How can a small helical protein grip a surface that mixes greasy side chains, charged ones and exposed backbone? Nonpolar groups favor being covered, while polar groups that give up water need new partners. That is the problem posed by this site, formed by strand, helix and loop residues of the cytotoxic translational repressor of a toxin-antitoxin stability system from Nostocales.

The target sequence is: MSERYTLRIAKTAEKDLLDLRPKQYKQVVSKILSLQGHPRPQDYAALKGYQGGYRIDQGEYRILYTIDDDNKLVDVFRVGKRNDDEVYKNL

The starting minibinder, 90 residues long, is: QDLLDNYDKFAFHLFLAAVYGLKEFFMGKKHLRELQEVANMSEKEQKEYAKKIVKDKKLREKIEKIAEEIFDKEEKKKLDEFIEKILKEQ

Computed backbone of the complex, before any changes:
């Protein structure tokens, strides 16, 4: 797609990202950046009960984000371990 | 030719992940805001940003080393090609 989405990283996700070990941080950030050109990659899934909310995975980490197609915005708002309920707190 | 078309976009994303994966760049939360700002720049502005970064040989070498740690061989090759193209345009 020649058009790309504006990427926003919410302050909650900033804090989550800074807590990652360096290798996981680099890999998760690379995955997050890819959302600008492909907001619905093959492994994405909708969040139940959260309109416009989605998730993707990078290794053991889950990235929660929203897509706003009208404004071409992707907003990453959580990063956490896939098997840890903490990633879903405050949803 | 357009050096920042769709395939260059992928290479630029690899470049940014390596740049903002360096511990020397983790001087607080503003580095993630800078990442976000750069990711949203126009392709022309992103090219100028990449030129500034790769012009510093020490920083360029660190970026290349961290890319070896986190990217597979195909991704590393694409990153190296991107850096070389940027250097040729100096």
């Amino acid at each position: 797609m020649s058009e790309r989405y504006t990427l926003r990283i919410a302050k909650t996700a900033e804090k989550d990202l800074l807590d990652l070990r360096p290798k996981q941080y680099k890999q998760v950030v690379s995955k997050i950046l890819s959302l600008q050109g492909h907001p619905r990659p093959q492994d994405y899934a909708a969040l139940k009960g959260y309109q416009g909310g989605y998730r993707i995975d990078q290794g053991e980490y889950r990235i929660l984000y929203t897509i706003d197609d009208d404004n071409k915005l992707v907003d990453v708002f959580r990063v956490g371990k896939r098997n840890d309920d903490e990633v879903y707190k405050n949803l | 030719q357009d050096l920042l078309d769709n395939y260059d976009k992928f290479a630029f994303h690899l470049f940014l992940a390596a740049v903002y994966g360096l511990k020397e760049f983790f001087m607080g939360k503003k580095h993630l805001r800078e990442l976000q700002e750069v990711a949203n720049m126009s392709e022309k502005e992103q090219k100028e940003y990449a030129k500034k970064i790769v012009k510093d040989k020490k920083l360029r070498e660190k970026i290349e080393k961290i890319a070896e740690e986190i990217f597979d061989k195909e991704e590393k090759k694409k990153l190296d090609e991107f850096i070389e193209k940027i250097l040729k345009e100096q």

All structures and binding effects here are computed, and however plausible, none has been measured. Edits always refer to the binder. Each variant is compared with the working design, the best so far, which is initially the starting sequence.

What does p.Asn40Leu do in the binder's second helix? It gives a large predicted loss, and the complex cannot be modelled reliably. Asn40 rests against target Thr6 and hydrogen-bonds to target Gln36 and the backbone of target Leu7. Leucine is similar in size but has no amide, so it probably leaves those polar groups without a partner.

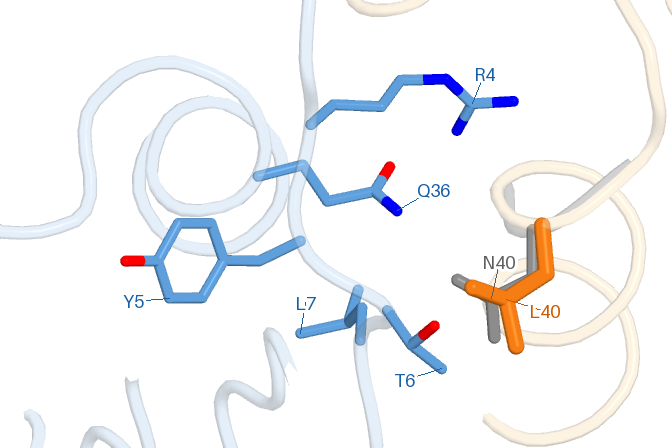
Close-up of p.Asn40Leu overlaid on the earlier pose near target Thr6, Leu7 and Gln36, with the old side chain gray, the new one orange and target residues blue. Throughout, dashed lines are the polar contacts of just the one model drawn; the text counts only contacts that most of the models share.

How does p.Asn40Gly compare? It too is expected to reduce affinity greatly, with no dependable placement on the target. Glycine cannot crowd the site, but it offers no side-chain hydrogen bonds and tends to loosen helices. The missing amide is the simplest explanation common to both substitutions.

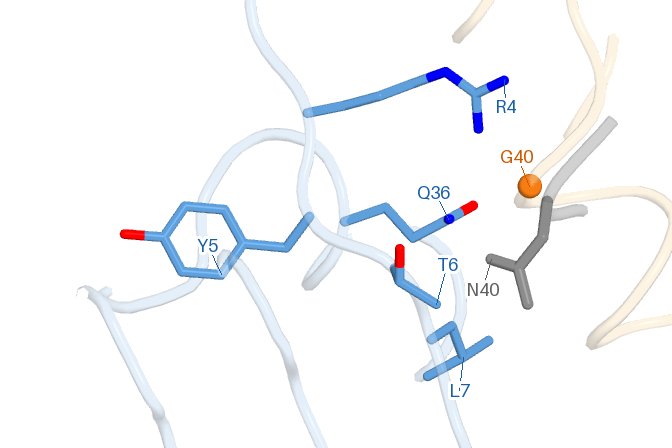
Close-up of p.Asn40Gly overlaid on the earlier pose, with target Thr6, Leu7 and Gln36.

What comes of p.Ala39Gly/p.Glu43Met/p.Ile66Leu? The result is a large predicted loss and an uncertain binding mode. In the working design, the backbone of Ala39 hydrogen-bonds to target Arg4 and Gln36, Glu43 only grazes that arginine, and Ile66 leans on target Lys26. Glycine might unsettle the helix presenting those backbone groups, but the three edits cannot be separated.

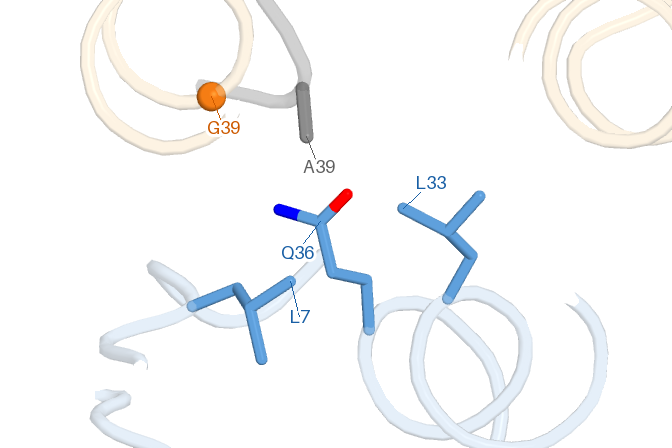
Close-up of p.Ala39Gly overlaid on the earlier pose, with target Leu7, Leu33 and Gln36.

What about p.Ile66Gln, in the fourth helix? Predicted affinity is essentially unchanged, and the edit is not kept. Glutamine preserves isoleucine's contact with target Lys26 and adds a hydrogen bond to it. Such a bond may merely replace one made to water, which would explain the lack of benefit.

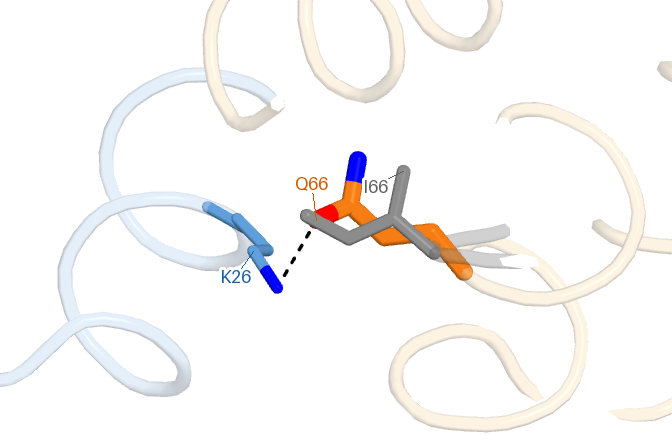
Close-up of p.Ile66Gln with target Lys26.

How does the loop before the second helix respond to p.Leu32Arg? A large loss is predicted, and no trustworthy complex emerges. Leu32 lies against target Glu14, Leu17, Leu18 and Tyr25, a mostly nonpolar patch. Arginine could in principle pair with the glutamate, but its length and charge probably fit poorly among the leucines.

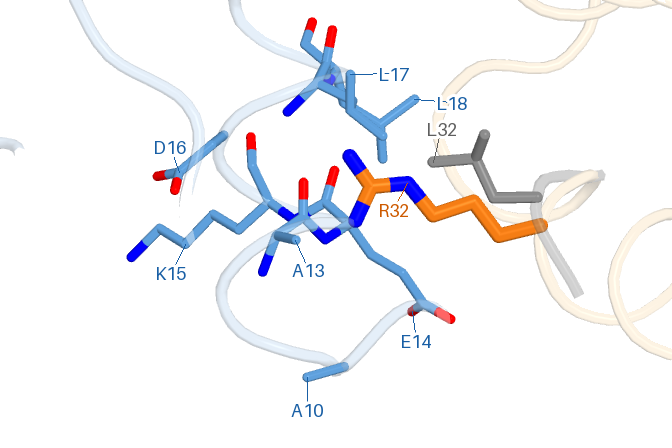
Close-up of p.Leu32Arg overlaid on the earlier pose, with target Glu14, Leu17 and Leu18.

And p.Lys29Arg, in the same loop? Affinity is expected to stay about level, so lysine remains. Lys29 just brushes target Glu14 and Leu18, whereas arginine comes close to the like charge of target Lys15. Binder Phe26 also loses contact with target Tyr25. Neither change appears to matter much.

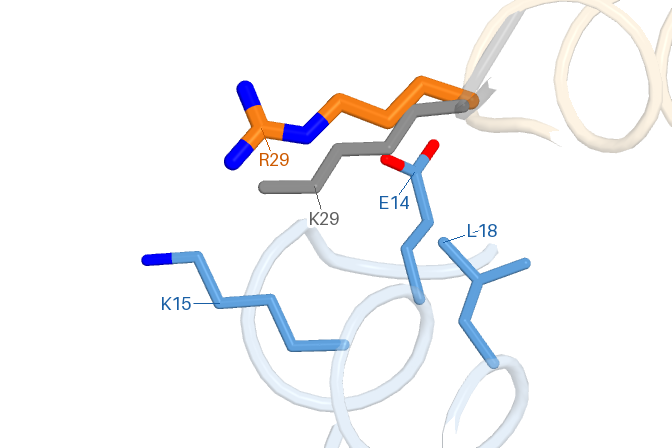
Close-up of p.Lys29Arg with target Glu14, Lys15 and Leu18.

What is the effect of p.Leu32Val? There is no clear predicted gain or loss, and leucine stays. Valine still meets target Glu14, Leu17 and Leu18, trading target Tyr25 for Ile9, while binder Leu35 picks up target Val29. Set beside the arginine result, this suggests that compact, nonpolar character matters more here than exact shape.

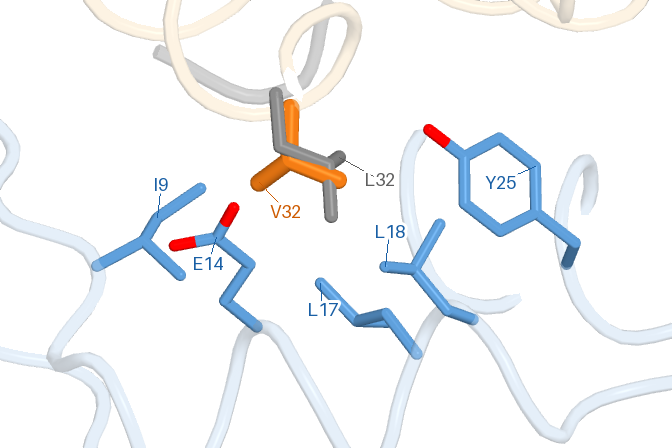
Close-up of p.Leu32Val with target Ile9, Glu14, Leu17, Leu18 and Tyr25.

Where does p.Ala39Arg lead? It is expected to reduce affinity sharply, leaving the binder's position unresolved. Ala39 bonds to target Arg4 and Gln36 through its backbone, which requires a close approach. A long, charged side chain probably finds no room there.

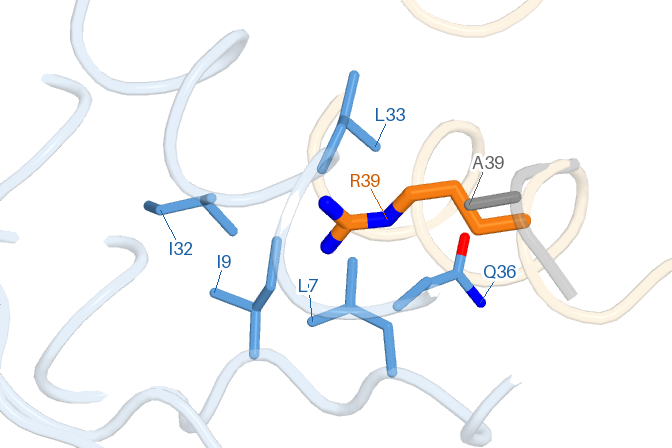
Close-up of p.Ala39Arg overlaid on the earlier pose, with target Leu7, Leu33 and Gln36.

What happens with p.Glu69Asp? The prediction hardly moves, and the edit is set aside. Glu69, in the fourth helix, forms a salt bridge with target Lys26; the shorter aspartate pairs with target Lys23 instead. Binder Phe26 again leaves target Tyr25. One ion pair seems about as useful as the other.

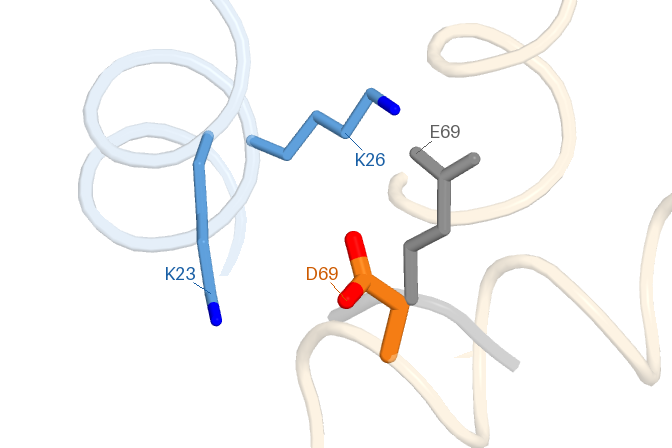
Close-up of p.Glu69Asp with target Lys23 and Lys26.

How does p.Leu35Asn fare? It brings a large predicted loss, without a credible bound arrangement. Leu35, in the second helix, sits against target Leu33. An amide on that greasy surface would likely shed water without finding hydrogen-bond partners, and asparagine is also a poorer helix former.

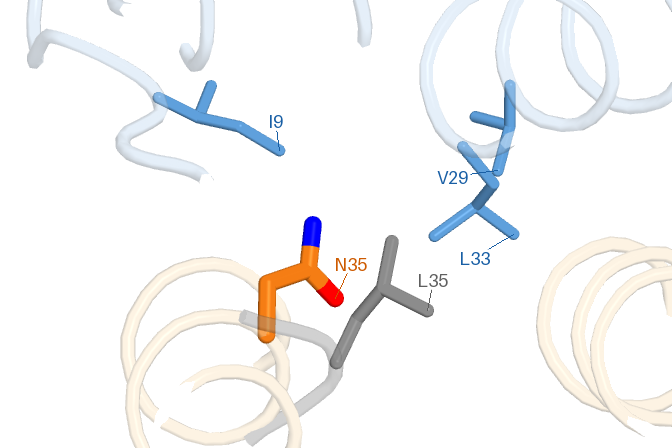
Close-up of p.Leu35Asn overlaid on the earlier pose, with target Ile9, Val29 and Leu33.

What follows from p.Leu32Tyr/p.Arg33Asn/p.Gln46Glu? This variant is expected to reduce affinity severely, and its docking is uncertain. Beforehand, Arg33 and Gln46 only skim target Glu14 and Arg4, respectively, while Leu32 covers the patch around target Leu17 and Leu18. An oversized tyrosine is therefore a reasonable suspect, though it is not tested alone.

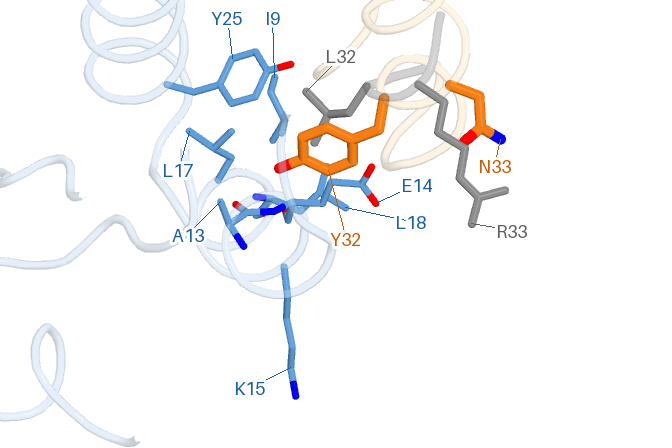
Close-up of p.Leu32Tyr/p.Arg33Asn overlaid on the earlier pose, with target Glu14, Leu17, Leu18 and Tyr25.

What does p.Lys9Glu/p.Tyr20Phe/p.Arg33Tyr produce? The outcome is a large predicted gain, and this becomes the working design. In the first helix, Lys9 had lain against target Arg4, which glutamate scarcely reaches, and Phe20 settles against target Tyr25, which tyrosine had only brushed. Tyr33 makes no lasting target contact, replacing an arginine that grazed target Glu14.

The whole binder also shifts. Its Ala17 moves from target Ser30 to Lys26, its Leu35 gains target Ile9, and its Glu34 approaches the like charge of target Glu14. Binder Phe26 and Leu32 let go of target Tyr25 and Glu14, respectively. Removing a positive charge beside an arginine and improving aromatic contact could both help, but no single edit can be credited.

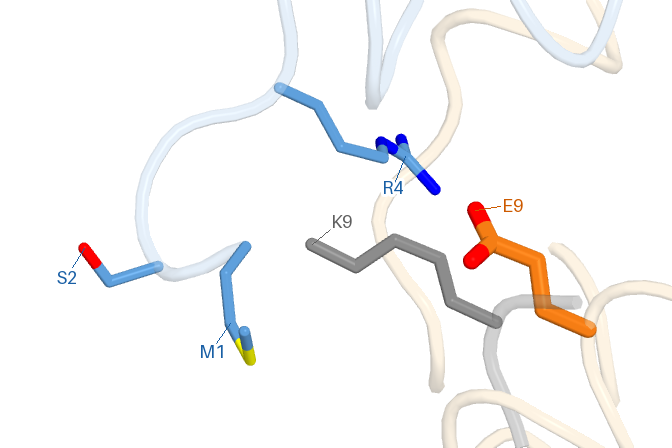
Close-up of p.Lys9Glu with target Met1, Ser2 and Arg4.

How does this working design respond to p.Phe20Ala/p.Glu34Asp/p.Ala39Leu? A large loss is predicted, with no reliable model of the complex. Alanine removes the ring that met target Tyr25, aspartate retains the negative charge that lay near target Glu14, and leucine adds bulk where the binder's backbone bonds to target Arg4 and Gln36. Crowding at position 39 would echo the arginine variant, though the lost ring may also contribute.

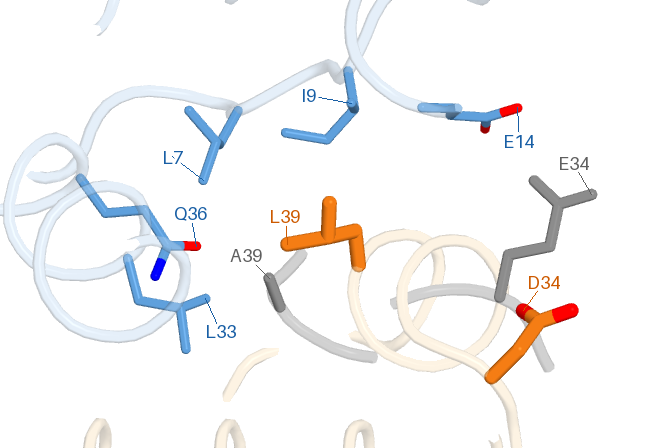
Close-up of p.Glu34Asp/p.Ala39Leu with target Leu7, Glu14, Leu33 and Gln36.

What about p.Gln36Ile/p.Asn40Thr/p.Gln46Asp? Together they are expected to reduce affinity greatly, and the binding mode becomes unclear. Binder Gln36 and Asn40 hydrogen-bond to the backbone of target Ile9 and Leu7, respectively, while Gln46 is marginal to target Arg4. Isoleucine cannot make such a side-chain bond and threonine has less reach, so losing the two amides is a likely, though unisolated, cause.

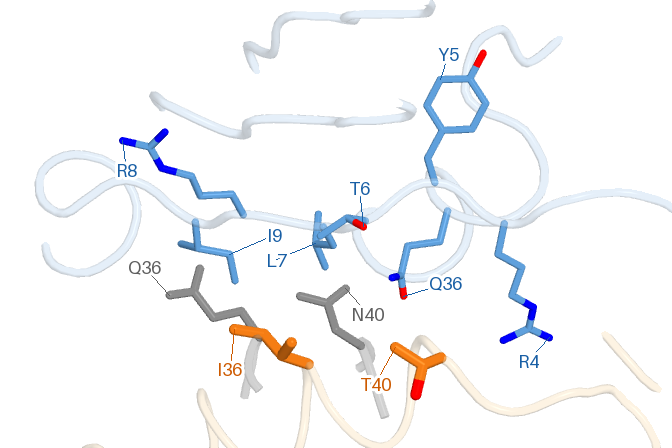
Close-up of p.Gln36Ile/p.Asn40Thr with target Thr6, Leu7, Ile9 and Gln36.

What does p.Ile66Tyr do? It is expected to enhance affinity and is carried forward. Tyrosine, like isoleucine in this pose, only just reaches target Pro22, so its own contacts do not explain the result. Elsewhere, binder Phe25 gains target Leu20, Arg21 and Pro22. Binder Phe20 leaves target Tyr25, Leu35 leaves target Ile9, and Glu34 moves away from target Glu14. The benefit may be indirect.

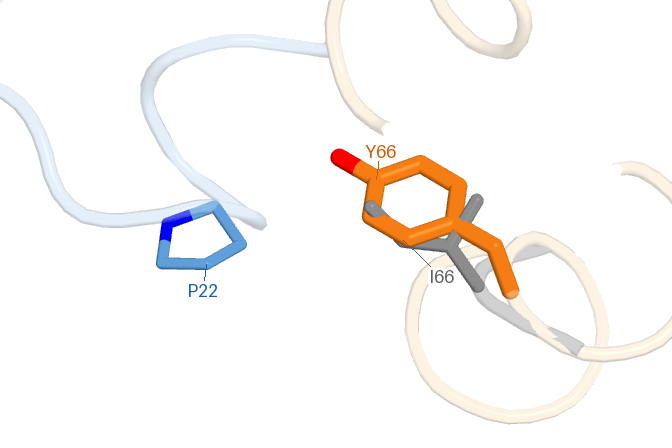
Close-up of p.Ile66Tyr with target Pro22.

And p.Phe10Tyr, in the first helix? Predicted binding is much the same, so phenylalanine is retained. Phe10 has only a glancing contact with target Ser30, and tyrosine has no consistent one. The added hydroxyl apparently finds nothing useful on the target.

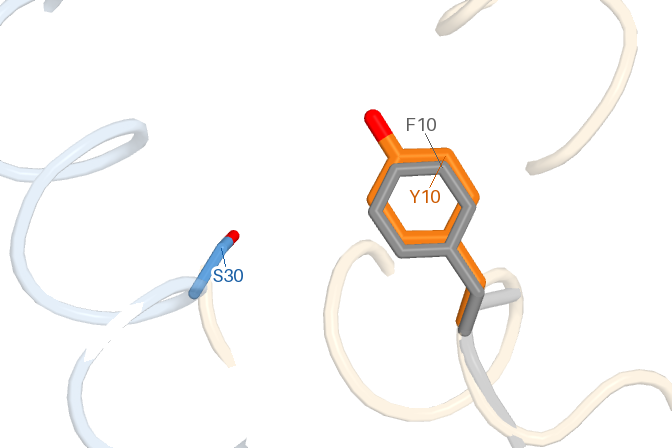
Close-up of p.Phe10Tyr with target Ser30.

What is the effect of p.Ile70Asp? It yields a predicted gain and joins the working design. Ile70, in the fourth helix, lies against target Pro22, Lys23 and Lys26. Aspartate keeps the first two contacts and hydrogen-bonds to Lys26 through its own backbone. Binder Leu14 and Ala17 gain target Lys26 and Val29, respectively, and the backbone of Phe20 bonds to target Tyr25, while Phe25 gives up its recent contacts. Negative charge plausibly suits the two lysines, although Asp70 shows no salt bridge.

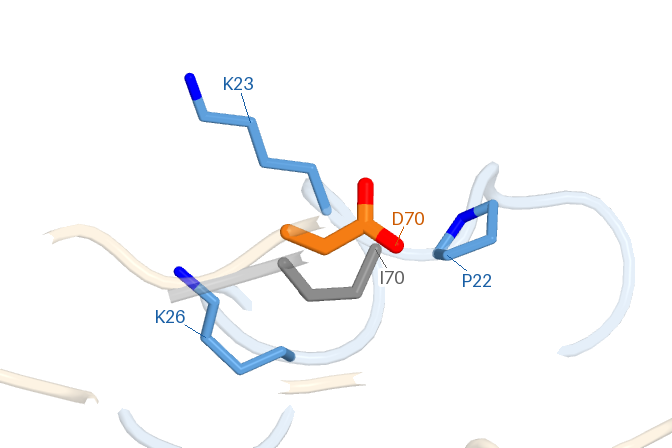
Close-up of p.Ile70Asp with target Pro22, Lys23 and Lys26.

How does p.Lys23Arg/p.Tyr66Phe/p.Phe71Arg turn out? It gives a predicted loss and is not adopted. Binder Lys23, in a loop, hydrogen-bonds to the backbone of target Leu18 and Leu20; arginine adds a bond to target Leu17 but loses contact with target Tyr25. Phe66 lacks the hydrogen bond that Tyr66 now makes to the backbone of target Pro22, though it gains contact and a backbone bond with target Lys26.

Arg71 abandons the contact Phe71 had with that lysine, and binder Leu14 and Glu75 also stop resting on it. Asp70 swaps its backbone bond for a salt bridge. The new polar links may not repay the lost contacts, but responsibility cannot be assigned to one edit.

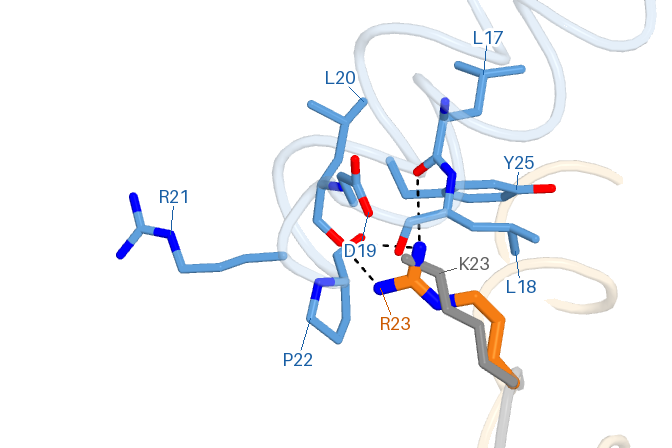
Close-up of p.Lys23Arg with target Leu17, Leu18, Leu20 and Tyr25.

The best design overall carries p.Lys9Glu/p.Tyr20Phe/p.Arg33Tyr/p.Ile66Tyr/p.Ile70Asp, with a confidently modelled interface and a large predicted gain over the start.

Its sequence is: QDLLDNYDEFAFHLFLAAVFGLKEFFMGKKHLYELQEVANMSEKEQKEYAKKIVKDKKLREKIEKYAEEDFDKEEKKKLDEFIEKILKEQ

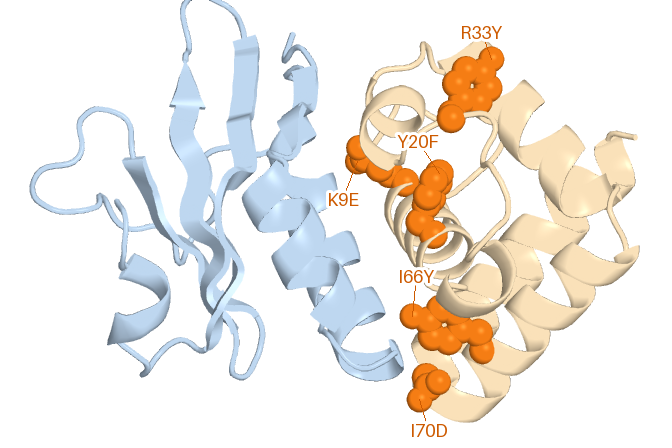
The whole final complex, with the target pale blue, the binder pale orange and side chains that differ from the start as orange spheres.

What, then, does this target want from a binder? The predictions favor amides facing its exposed strand: binder Asn40 bonding to the backbone of target Leu7 and to target Gln36, and, on less direct evidence, binder Gln36 bonding to the backbone of target Ile9. They favor a small alanine at binder position 39, nonpolar leucine at 35 and, in the starting pose, leucine or valine at 32.

Along the target's helical face, the final model places binder His13 and Leu16 on target Leu33, Ala17 on target Val29, and binder Lys23 against the backbone of target Leu18 and Leu20. Around target Pro22, Lys23 and Lys26, the predictions favor tyrosine at binder position 66 and aspartate at 70, with Leu14, Phe71 and the salt-bridging Glu75 surrounding target Lys26. Glu9, Phe20 and Tyr33 are supported only as a set.

The predictions argue against removing the amide at binder position 40, adding bulk at 39, or placing arginine at 32 or asparagine at 35. They also caution that an extra hydrogen bond or salt bridge is not in itself a gain.